User: What surface of the target does this nanobody cover? The target is a bacterial acyl carrier protein.

Target sequence: MISDRELEKKILNVLEEEFELDPEDLKPEANLYEDLGLDSLDAVDMVVALEKAFGMKFTNQEALREVRTIADLFKLLKEIRDANIDAVSKNSSS

Starting nanobody: EVQLVESGGGLVQAGGSLRLSCVASGITFEDHMVAWYRQPPGNERDWVATILDTKINYADSVKGRFTVSRDNAKNTLYLQMNSLEPEDTATYYCWDSSKDIWGQGTLVTVSS

Co-folded model of the target and the binder:
């Protein structure tokens, strides 16, 4: 299970490396589009980069592309991680 | 239940110093992005600083004057504020990324 700390670090690393964003701009309320300058094509690239970084496919890519802030992105990715853990736990117990 | 409790605010003269604390329960600060924000009277909350793991970033307006630190054993975040200016007057909040939660705030008033 990836920890919250490692998950958050991976997200910020993807943003910094894929889009050459300055770490000082990656504050929790920073808007991916209005503040950080991403466009709709960047949103698609971001989803792909996150899938690669986490080694998983996201079934609700629309939700990821609709995320506005870094804090919201953290929150959504944690929910996705937790949903996978619940599915694995159910299968393990049978 | 998750709680964040800020303390250490008060009235201080310009040029003075204060140290704020934020104690967490129900979460572990070491595991999350944690931040200080401030809300000046009649204005929106402004970002002050962020800490994630060992990486700390500051707003330009506080660089060189404010220092963030964290005591993992006490699950406590600190904000050391030096060279305070009247523009630093605000209610200071800590924030944790785990459930997008805020503390209730601690008021800092800097008089000229």
């Amino acid at each position: 299970m990836i920890s919250d700390r490692e998950l958050e670090k991976k997200i910020l690393n993807v943003l910094e490396e894929e889009f050459e964003l300055d770490p000082e701009d990656l504050k929790p309320e920073a808007n991916l589009y209005e503040d950080l300058g991403l466009d709709s094509l960047d949103a698609v690239d971001m989803v792909v980069a996150l899938e690669k970084a986490f080694g998983m496919k996201f079934t609700n890519q629309e939700a990821l592309r609709e995320v506005r802030t870094i804090a919201d992105l953290f929150k959504l990715l944690k929910e996705i991680r937790d949903a996978n853990i619940d599915a694995v736990s159910k299968n393990s117990s049978s | 239940e998750v709680q964040l409790v800020e303390s250490g605010g008060g009235l201080v003269q310009a040029g003075g110093s204060l140290r704020l604390s934020c104690v967490a329960s129900g979460i572990t600060f070491e595991d999350h992005m944690v931040a200080w924000y401030r809300q000046p009277p009649g204005n929106e909350r402004d970002w002050v600083a962020t800490i994630l793991d060992t990486k700390i970033n500051y707003a330009d307006s506080v660089k060189g004057r404010f220092t963030v630190s964290r005591d993992n054993a006490k699950n406590t975040l600190y904000l050391q504020m030096n060279s305070l200016e009247p523009e630093d007057t605000a209610t200071y909040y800590c924030w944790d990324s785990s459930k997008d939660i805020w503390g209730q705030g601690t008021l800092v008033t800097v008089s000229s």

Model: It covers the target's first helix around Asp4, Arg5, Glu8 and Lys9, the stretch from Pro23 to Glu29, and a later helix around Phe74. All three binder CDRs take part, along with several framework residues. Numbering runs sequentially along each chain and follows no antibody scheme. Every structure and outcome here is computed, with no binding measurements behind it.

User: What happens in the first round, with binder threonine 50 to isoleucine?

Model: The substitution is predicted to destabilize the complex severely, so the starting sequence remains the working design. Thr50, in CDR2, only grazes target Pro28. Isoleucine adds bulk and removes a hydroxyl, but the variant cannot be placed reliably on the target, which leaves the cause uncertain.

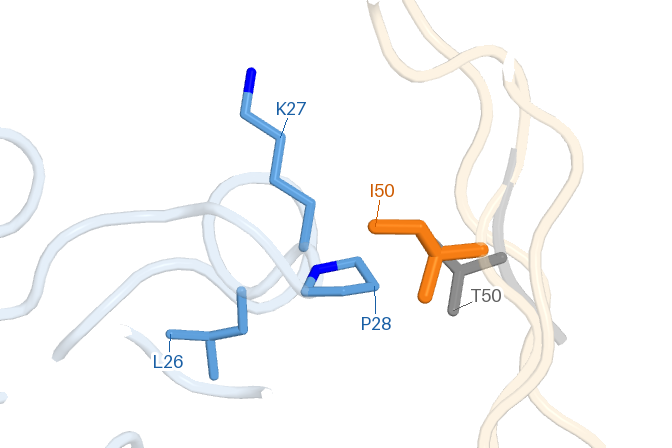
Threonine 50 to isoleucine is laid onto the earlier pose, with the old side chain gray, the new one orange, and target Leu26, Lys27 and Pro28 blue. Each close-up shows one of several predicted models, with close polar atoms joined by dashes; the text counts only contacts that most of the models share.

User: What about aspartate 31 to glutamate, in CDR1?

Model: It is predicted to boost binding and enters the working design. Asp31 forms a backbone-to-backbone hydrogen bond with target Arg5. Glu31 keeps that bond and adds a salt bridge to the same arginine, plausibly because its extra methylene brings the carboxylate within reach.

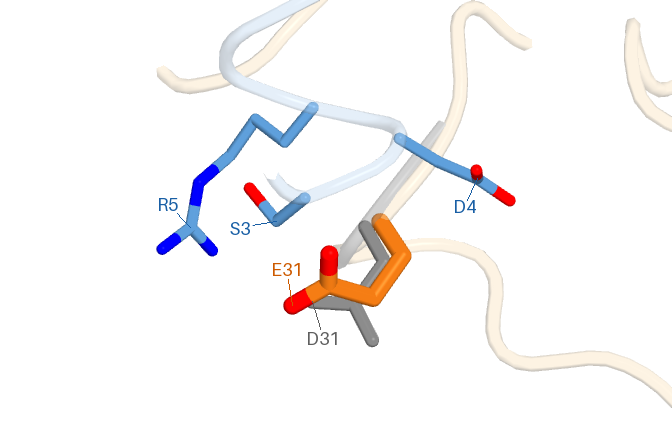
Aspartate 31 to glutamate is shown with target Ser3, Asp4 and Arg5.

User: And leucine 52 to glutamate, in CDR2?

Model: That comes out far behind in the prediction, and Leu52 stays. The leucine rests against target Glu8 and Lys9, whereas the glutamate variant has no dependable bound arrangement. Charged residues have hydrocarbon stems that a leucine can cover. A carboxylate here probably sacrifices that packing and may repel Glu8.

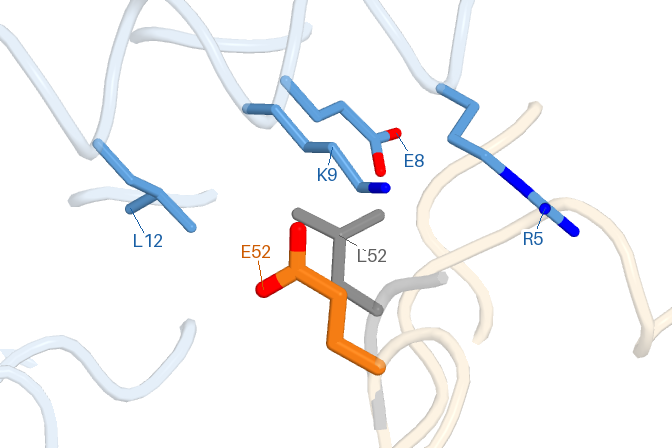
Leucine 52 to glutamate appears beside target Arg5, Glu8, Lys9 and Leu12.

User: How does serine 98 to tyrosine fare, in CDR3?

Model: The calculation favors it, so Tyr98 is carried forward. Both the serine and the tyrosine merely brush target Lys78, and the contacts do not explain the gain.

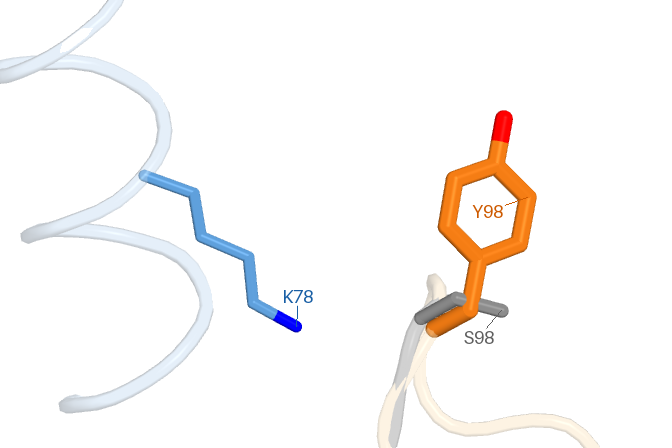
Serine 98 to tyrosine is drawn with target Lys78.

User: What does threonine 50 to glutamine do in CDR2?

Model: It is predicted to stabilize the complex and joins the working design. Thr50 by now lies against target Pro28, while Gln50 instead hydrogen-bonds to the backbone of target Leu26. A flexible side chain with a polar tip seems to suit this loop's backbone, to which the branched, nonpolar isoleucine could offer no such bond.

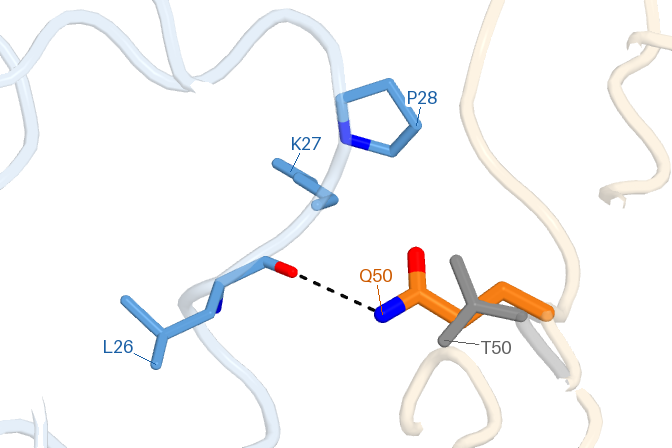
Threonine 50 to glutamine is shown with target Leu26, Lys27 and Pro28.

User: What about histidine 32 to glutamine, in CDR1?

Model: This is predicted to diminish binding, so His32 stays. The histidine both packs against target Asp4 and hydrogen-bonds to it, but glutamine only skims Asp4, Arg5 and Glu8. Binder Glu30 also trades its salt bridge with target Arg5 for a backbone hydrogen bond. The ring may supply a shape that a flexible amide cannot match.

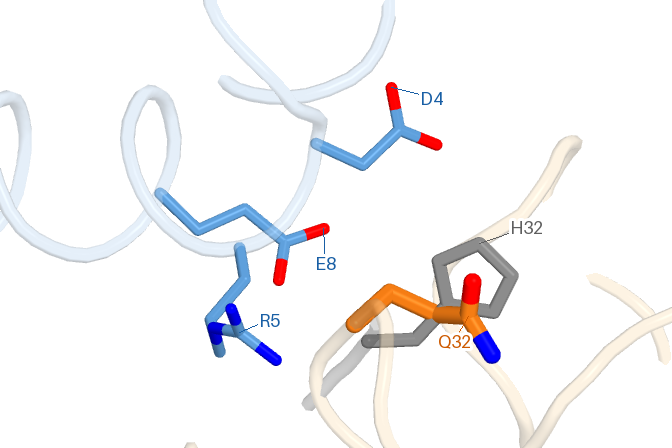
Histidine 32 to glutamine appears with target Asp4, Arg5 and Glu8.

User: And binder leucine 52 to isoleucine?

Model: The calculation strongly disfavors it, and leucine is retained. Ile52 leans on target Leu12 in place of Glu8 and Lys9. Other contacts shift too, with binder Met33 now meeting target Lys27. Since the two side chains are isomers, the position appears to need leucine's shape as well as its nonpolar character.

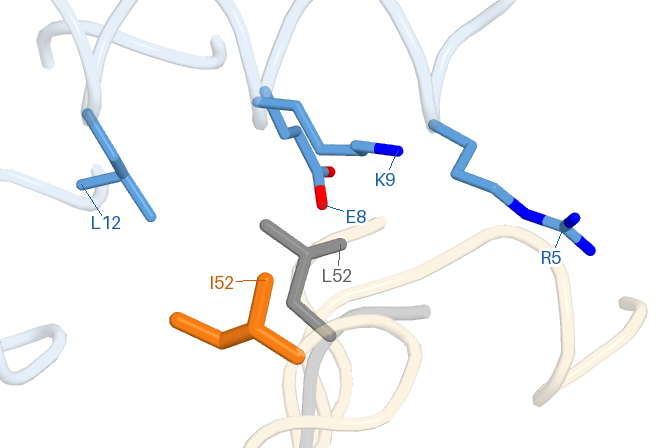
Leucine 52 to isoleucine is drawn among target Arg5, Glu8, Lys9 and Leu12.

User: What comes of asparagine 57 to arginine, in CDR2?

Model: It comes out about level in the prediction and is not adopted. Asn57 sits against target Glu24. Arginine contacts both Pro23 and Glu24 and hydrogen-bonds to the Pro23 backbone. Binder Asp60 no longer lies close to target Glu24, but binder Asp100 approaches target Asp72, another pairing of like charges, so gains and costs may cancel.

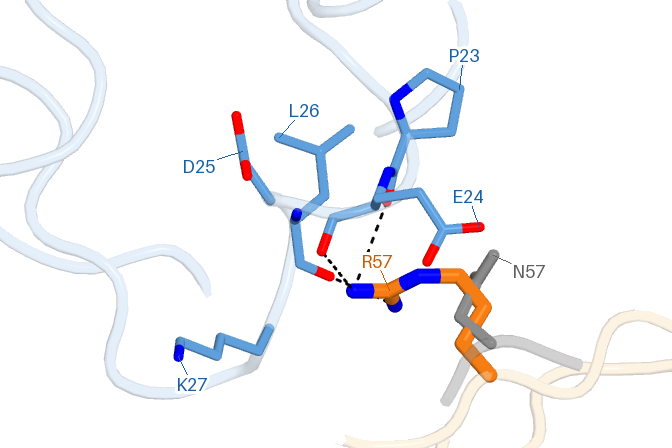
Asparagine 57 to arginine is shown along target Pro23 through Lys27.

User: How about aspartate 100 to proline, in CDR3?

Model: It is predicted to be helpful, and the working design takes it up. Asp100 has only glancing contact with target Lys75, and Pro100 has no lasting contact with the target. However, binder Ser97 gains a backbone hydrogen bond to target Lys78. Proline restricts the backbone, so it may act indirectly by shaping the loop.

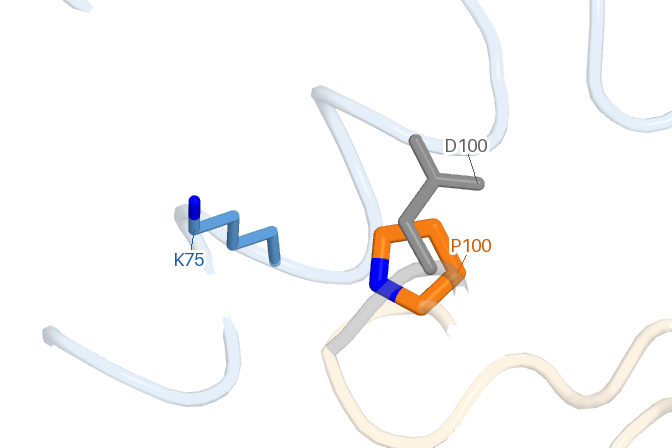
Aspartate 100 to proline appears with target Lys75.

User: And serine 97 to arginine, in the same loop?

Model: That substitution is predicted to be very harmful, so Ser97 remains. The serine hydrogen-bonds to target Glu8 and has the backbone bond to Lys78. With arginine, no trustworthy placement of the binder emerges. Although its charge complements Glu8, it may be too large for the space, or be repelled by target Lys75 and Lys78.

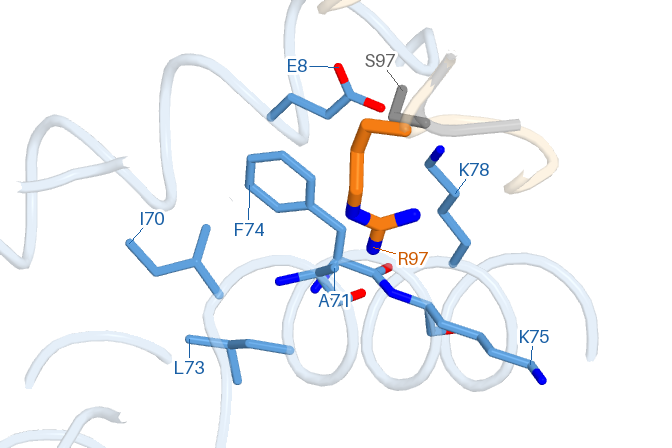
Serine 97 to arginine is overlaid on the earlier pose, near target Glu8, Ala71, Phe74, Lys75 and Lys78.

User: What does the round with lysine 55 to arginine show, in CDR2?

Model: Predicted binding is essentially unchanged, and Lys55 is kept. Either residue forms a salt bridge with target Glu16. Arginine also touches target Leu12 and hydrogen-bonds to Asn13, without evident benefit, which suggests that the shared positive charge is enough.

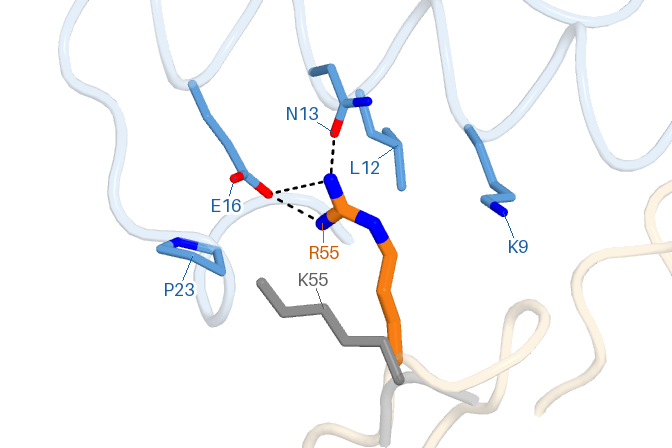
Lysine 55 to arginine is drawn with target Leu12, Asn13 and Glu16.

User: What about glutamate 30 to leucine, in CDR1?

Model: It is predicted to be harmless but no improvement, so Glu30 stays. Its salt bridge with target Arg5 gives way to leucine packing against that residue. Meanwhile binder Asp53 picks up a salt bridge to Arg5 and is no longer close to target Glu6, which may compensate.

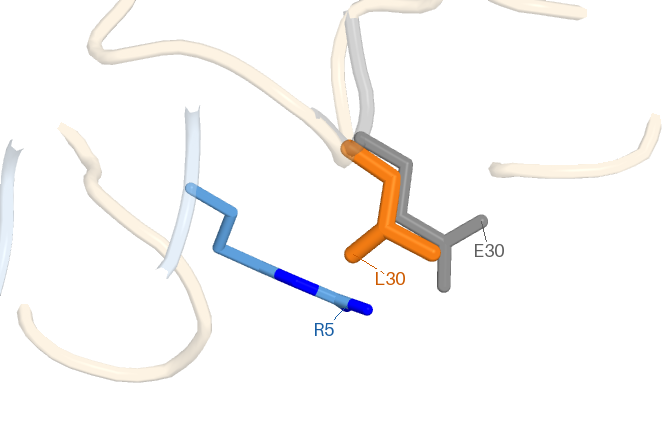
Glutamate 30 to leucine is shown beside target Arg5.

User: And binder tyrosine 98 to phenylalanine?

Model: The calculation has no real preference, and Tyr98 remains. Both rings make only faint contact with target Lys78, so the hydroxyl looks dispensable.

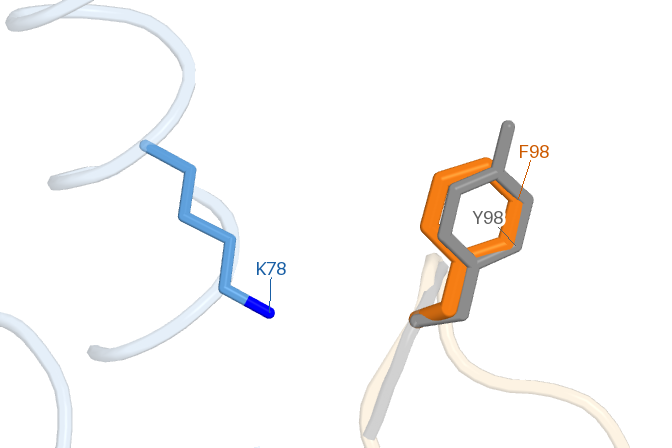
Tyrosine 98 to phenylalanine appears beside target Lys78.

User: What about binder tyrosine 98 to glycine?

Model: This also comes out roughly even in the prediction, leaving the working design as it is. Glycine grazes target Lys78 just as tyrosine does. Because the whole side chain can go, tyrosine's earlier advantage over serine is hard to attribute to aromatic packing.

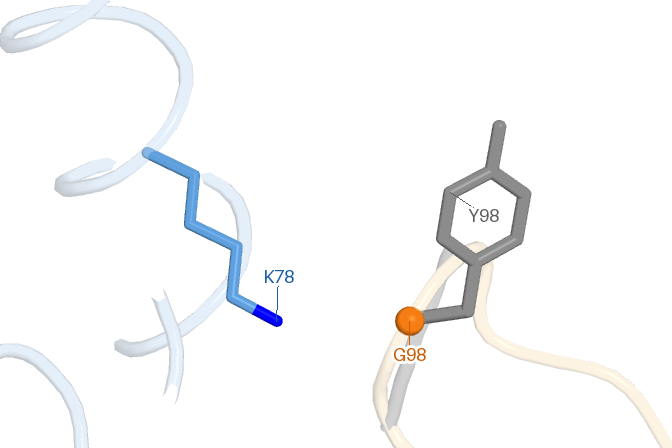
Tyrosine 98 to glycine is shown with target Lys78.

User: And binder tyrosine 98 to arginine?

Model: It is disfavored by the calculation and set aside. Contact with target Lys78 stays marginal, while binder Leu52 loses the packing it has by now acquired against target Leu12. Repulsion from Lys78 is a possible cause and would fit the tolerance for phenylalanine and glycine, though it leaves the serine result unexplained.

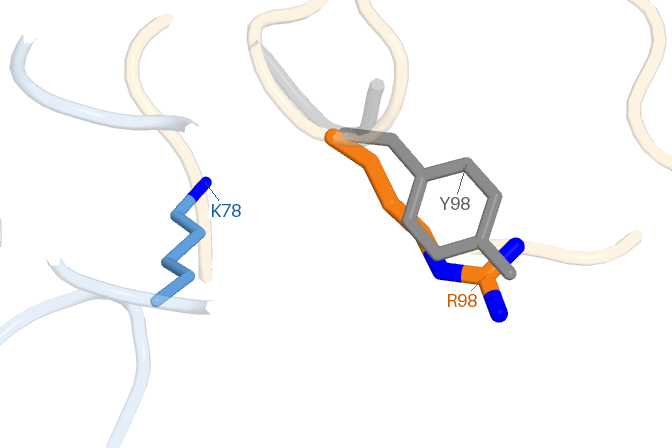
Tyrosine 98 to arginine is drawn next to target Lys78.

User: What happens with aspartate 53 to methionine, in CDR2?

Model: It is predicted to diminish binding sharply, so Asp53 stays. The aspartate lies against target Arg5 and Lys9 and forms a salt bridge with Lys9, despite the like charge of Glu6 nearby. Methionine loses that bridge and settles on target Glu8, Lys9 and Leu12. Binder Leu52 loses its packing on Glu8 and Lys9, and binder Glu31 its salt bridge with Arg5. The substitution seems both to remove a useful charge and to displace a neighbor.

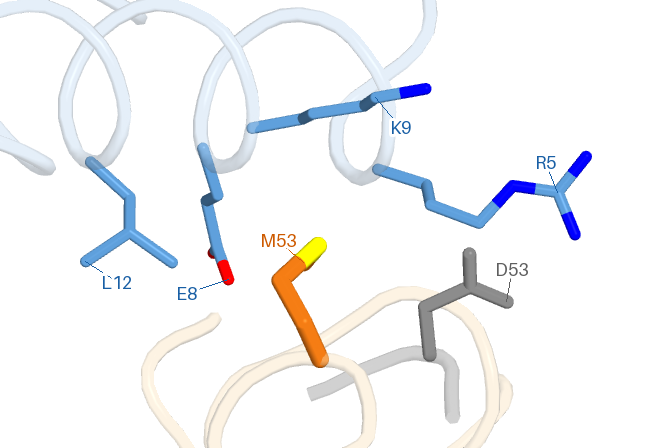
Aspartate 53 to methionine appears among target Arg5, Glu8, Lys9 and Leu12.

User: What about binder glutamate 31 to aspartate, restoring the starting residue?

Model: The reversal is predicted to be about neutral, and Glu31 is retained. Asp31 keeps the backbone bond with target Arg5 but gives up the salt bridge and packing, while binder Glu30 gains a backbone hydrogen bond to Arg5. That may offset the loss, and glutamate's earlier advantage appears to depend on the surrounding sequence.

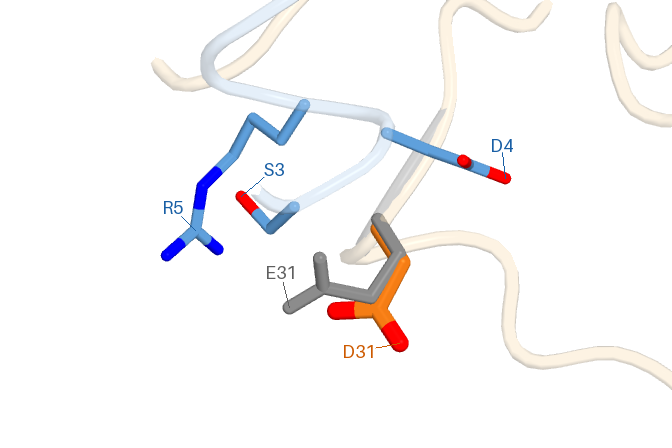
Glutamate 31 to aspartate is shown with target Ser3, Asp4 and Arg5.

User: Which design comes out best overall?

Model: It is the working design carrying aspartate 31 to glutamate, threonine 50 to glutamine, serine 98 to tyrosine and aspartate 100 to proline. It comes out far ahead of the start in the prediction, and its interface is modelled with confidence.

Final nanobody: EVQLVESGGGLVQAGGSLRLSCVASGITFEEHMVAWYRQPPGNERDWVAQILDTKINYADSVKGRFTVSRDNAKNTLYLQMNSLEPEDTATYYCWDSYKPIWGQGTLVTVSS

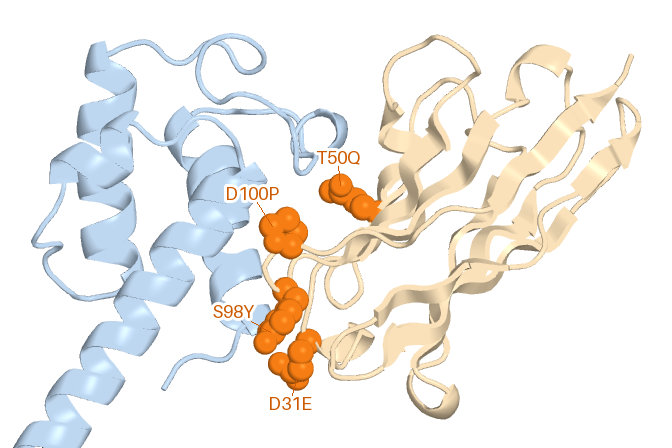
The whole final complex shows the target in pale blue and the binder in pale orange, with side chains that differ from the start as orange spheres.

User: So what does this target want from a binder?

Model: Along the target's first helix, the predictions favor a closely fitted set of binder side chains: histidine at 32 against Asp4, leucine at 52 across Glu8, Lys9 and Leu12, aspartate at 53 paired with Lys9, and a small, polar serine at 97 bonded to Glu8. They also favor glutamine at binder position 50, reaching the backbone of target Leu26, and proline at 100, perhaps for loop shape. Binder Met33, Tyr37 and Trp95 pack around target Pro28, and binder Trp47 against Lys27, though no substitution tests them.

Binder positions 30, 31, 55, 57 and 98 allow more latitude, and extra contacts there need not improve predicted binding. The calculations advise against isoleucine at 50 or 52, glutamate at 52, glutamine at 32, methionine at 53, and arginine at 97 or 98. On this highly charged surface, they favor side chains that match the local shape as well as the charge.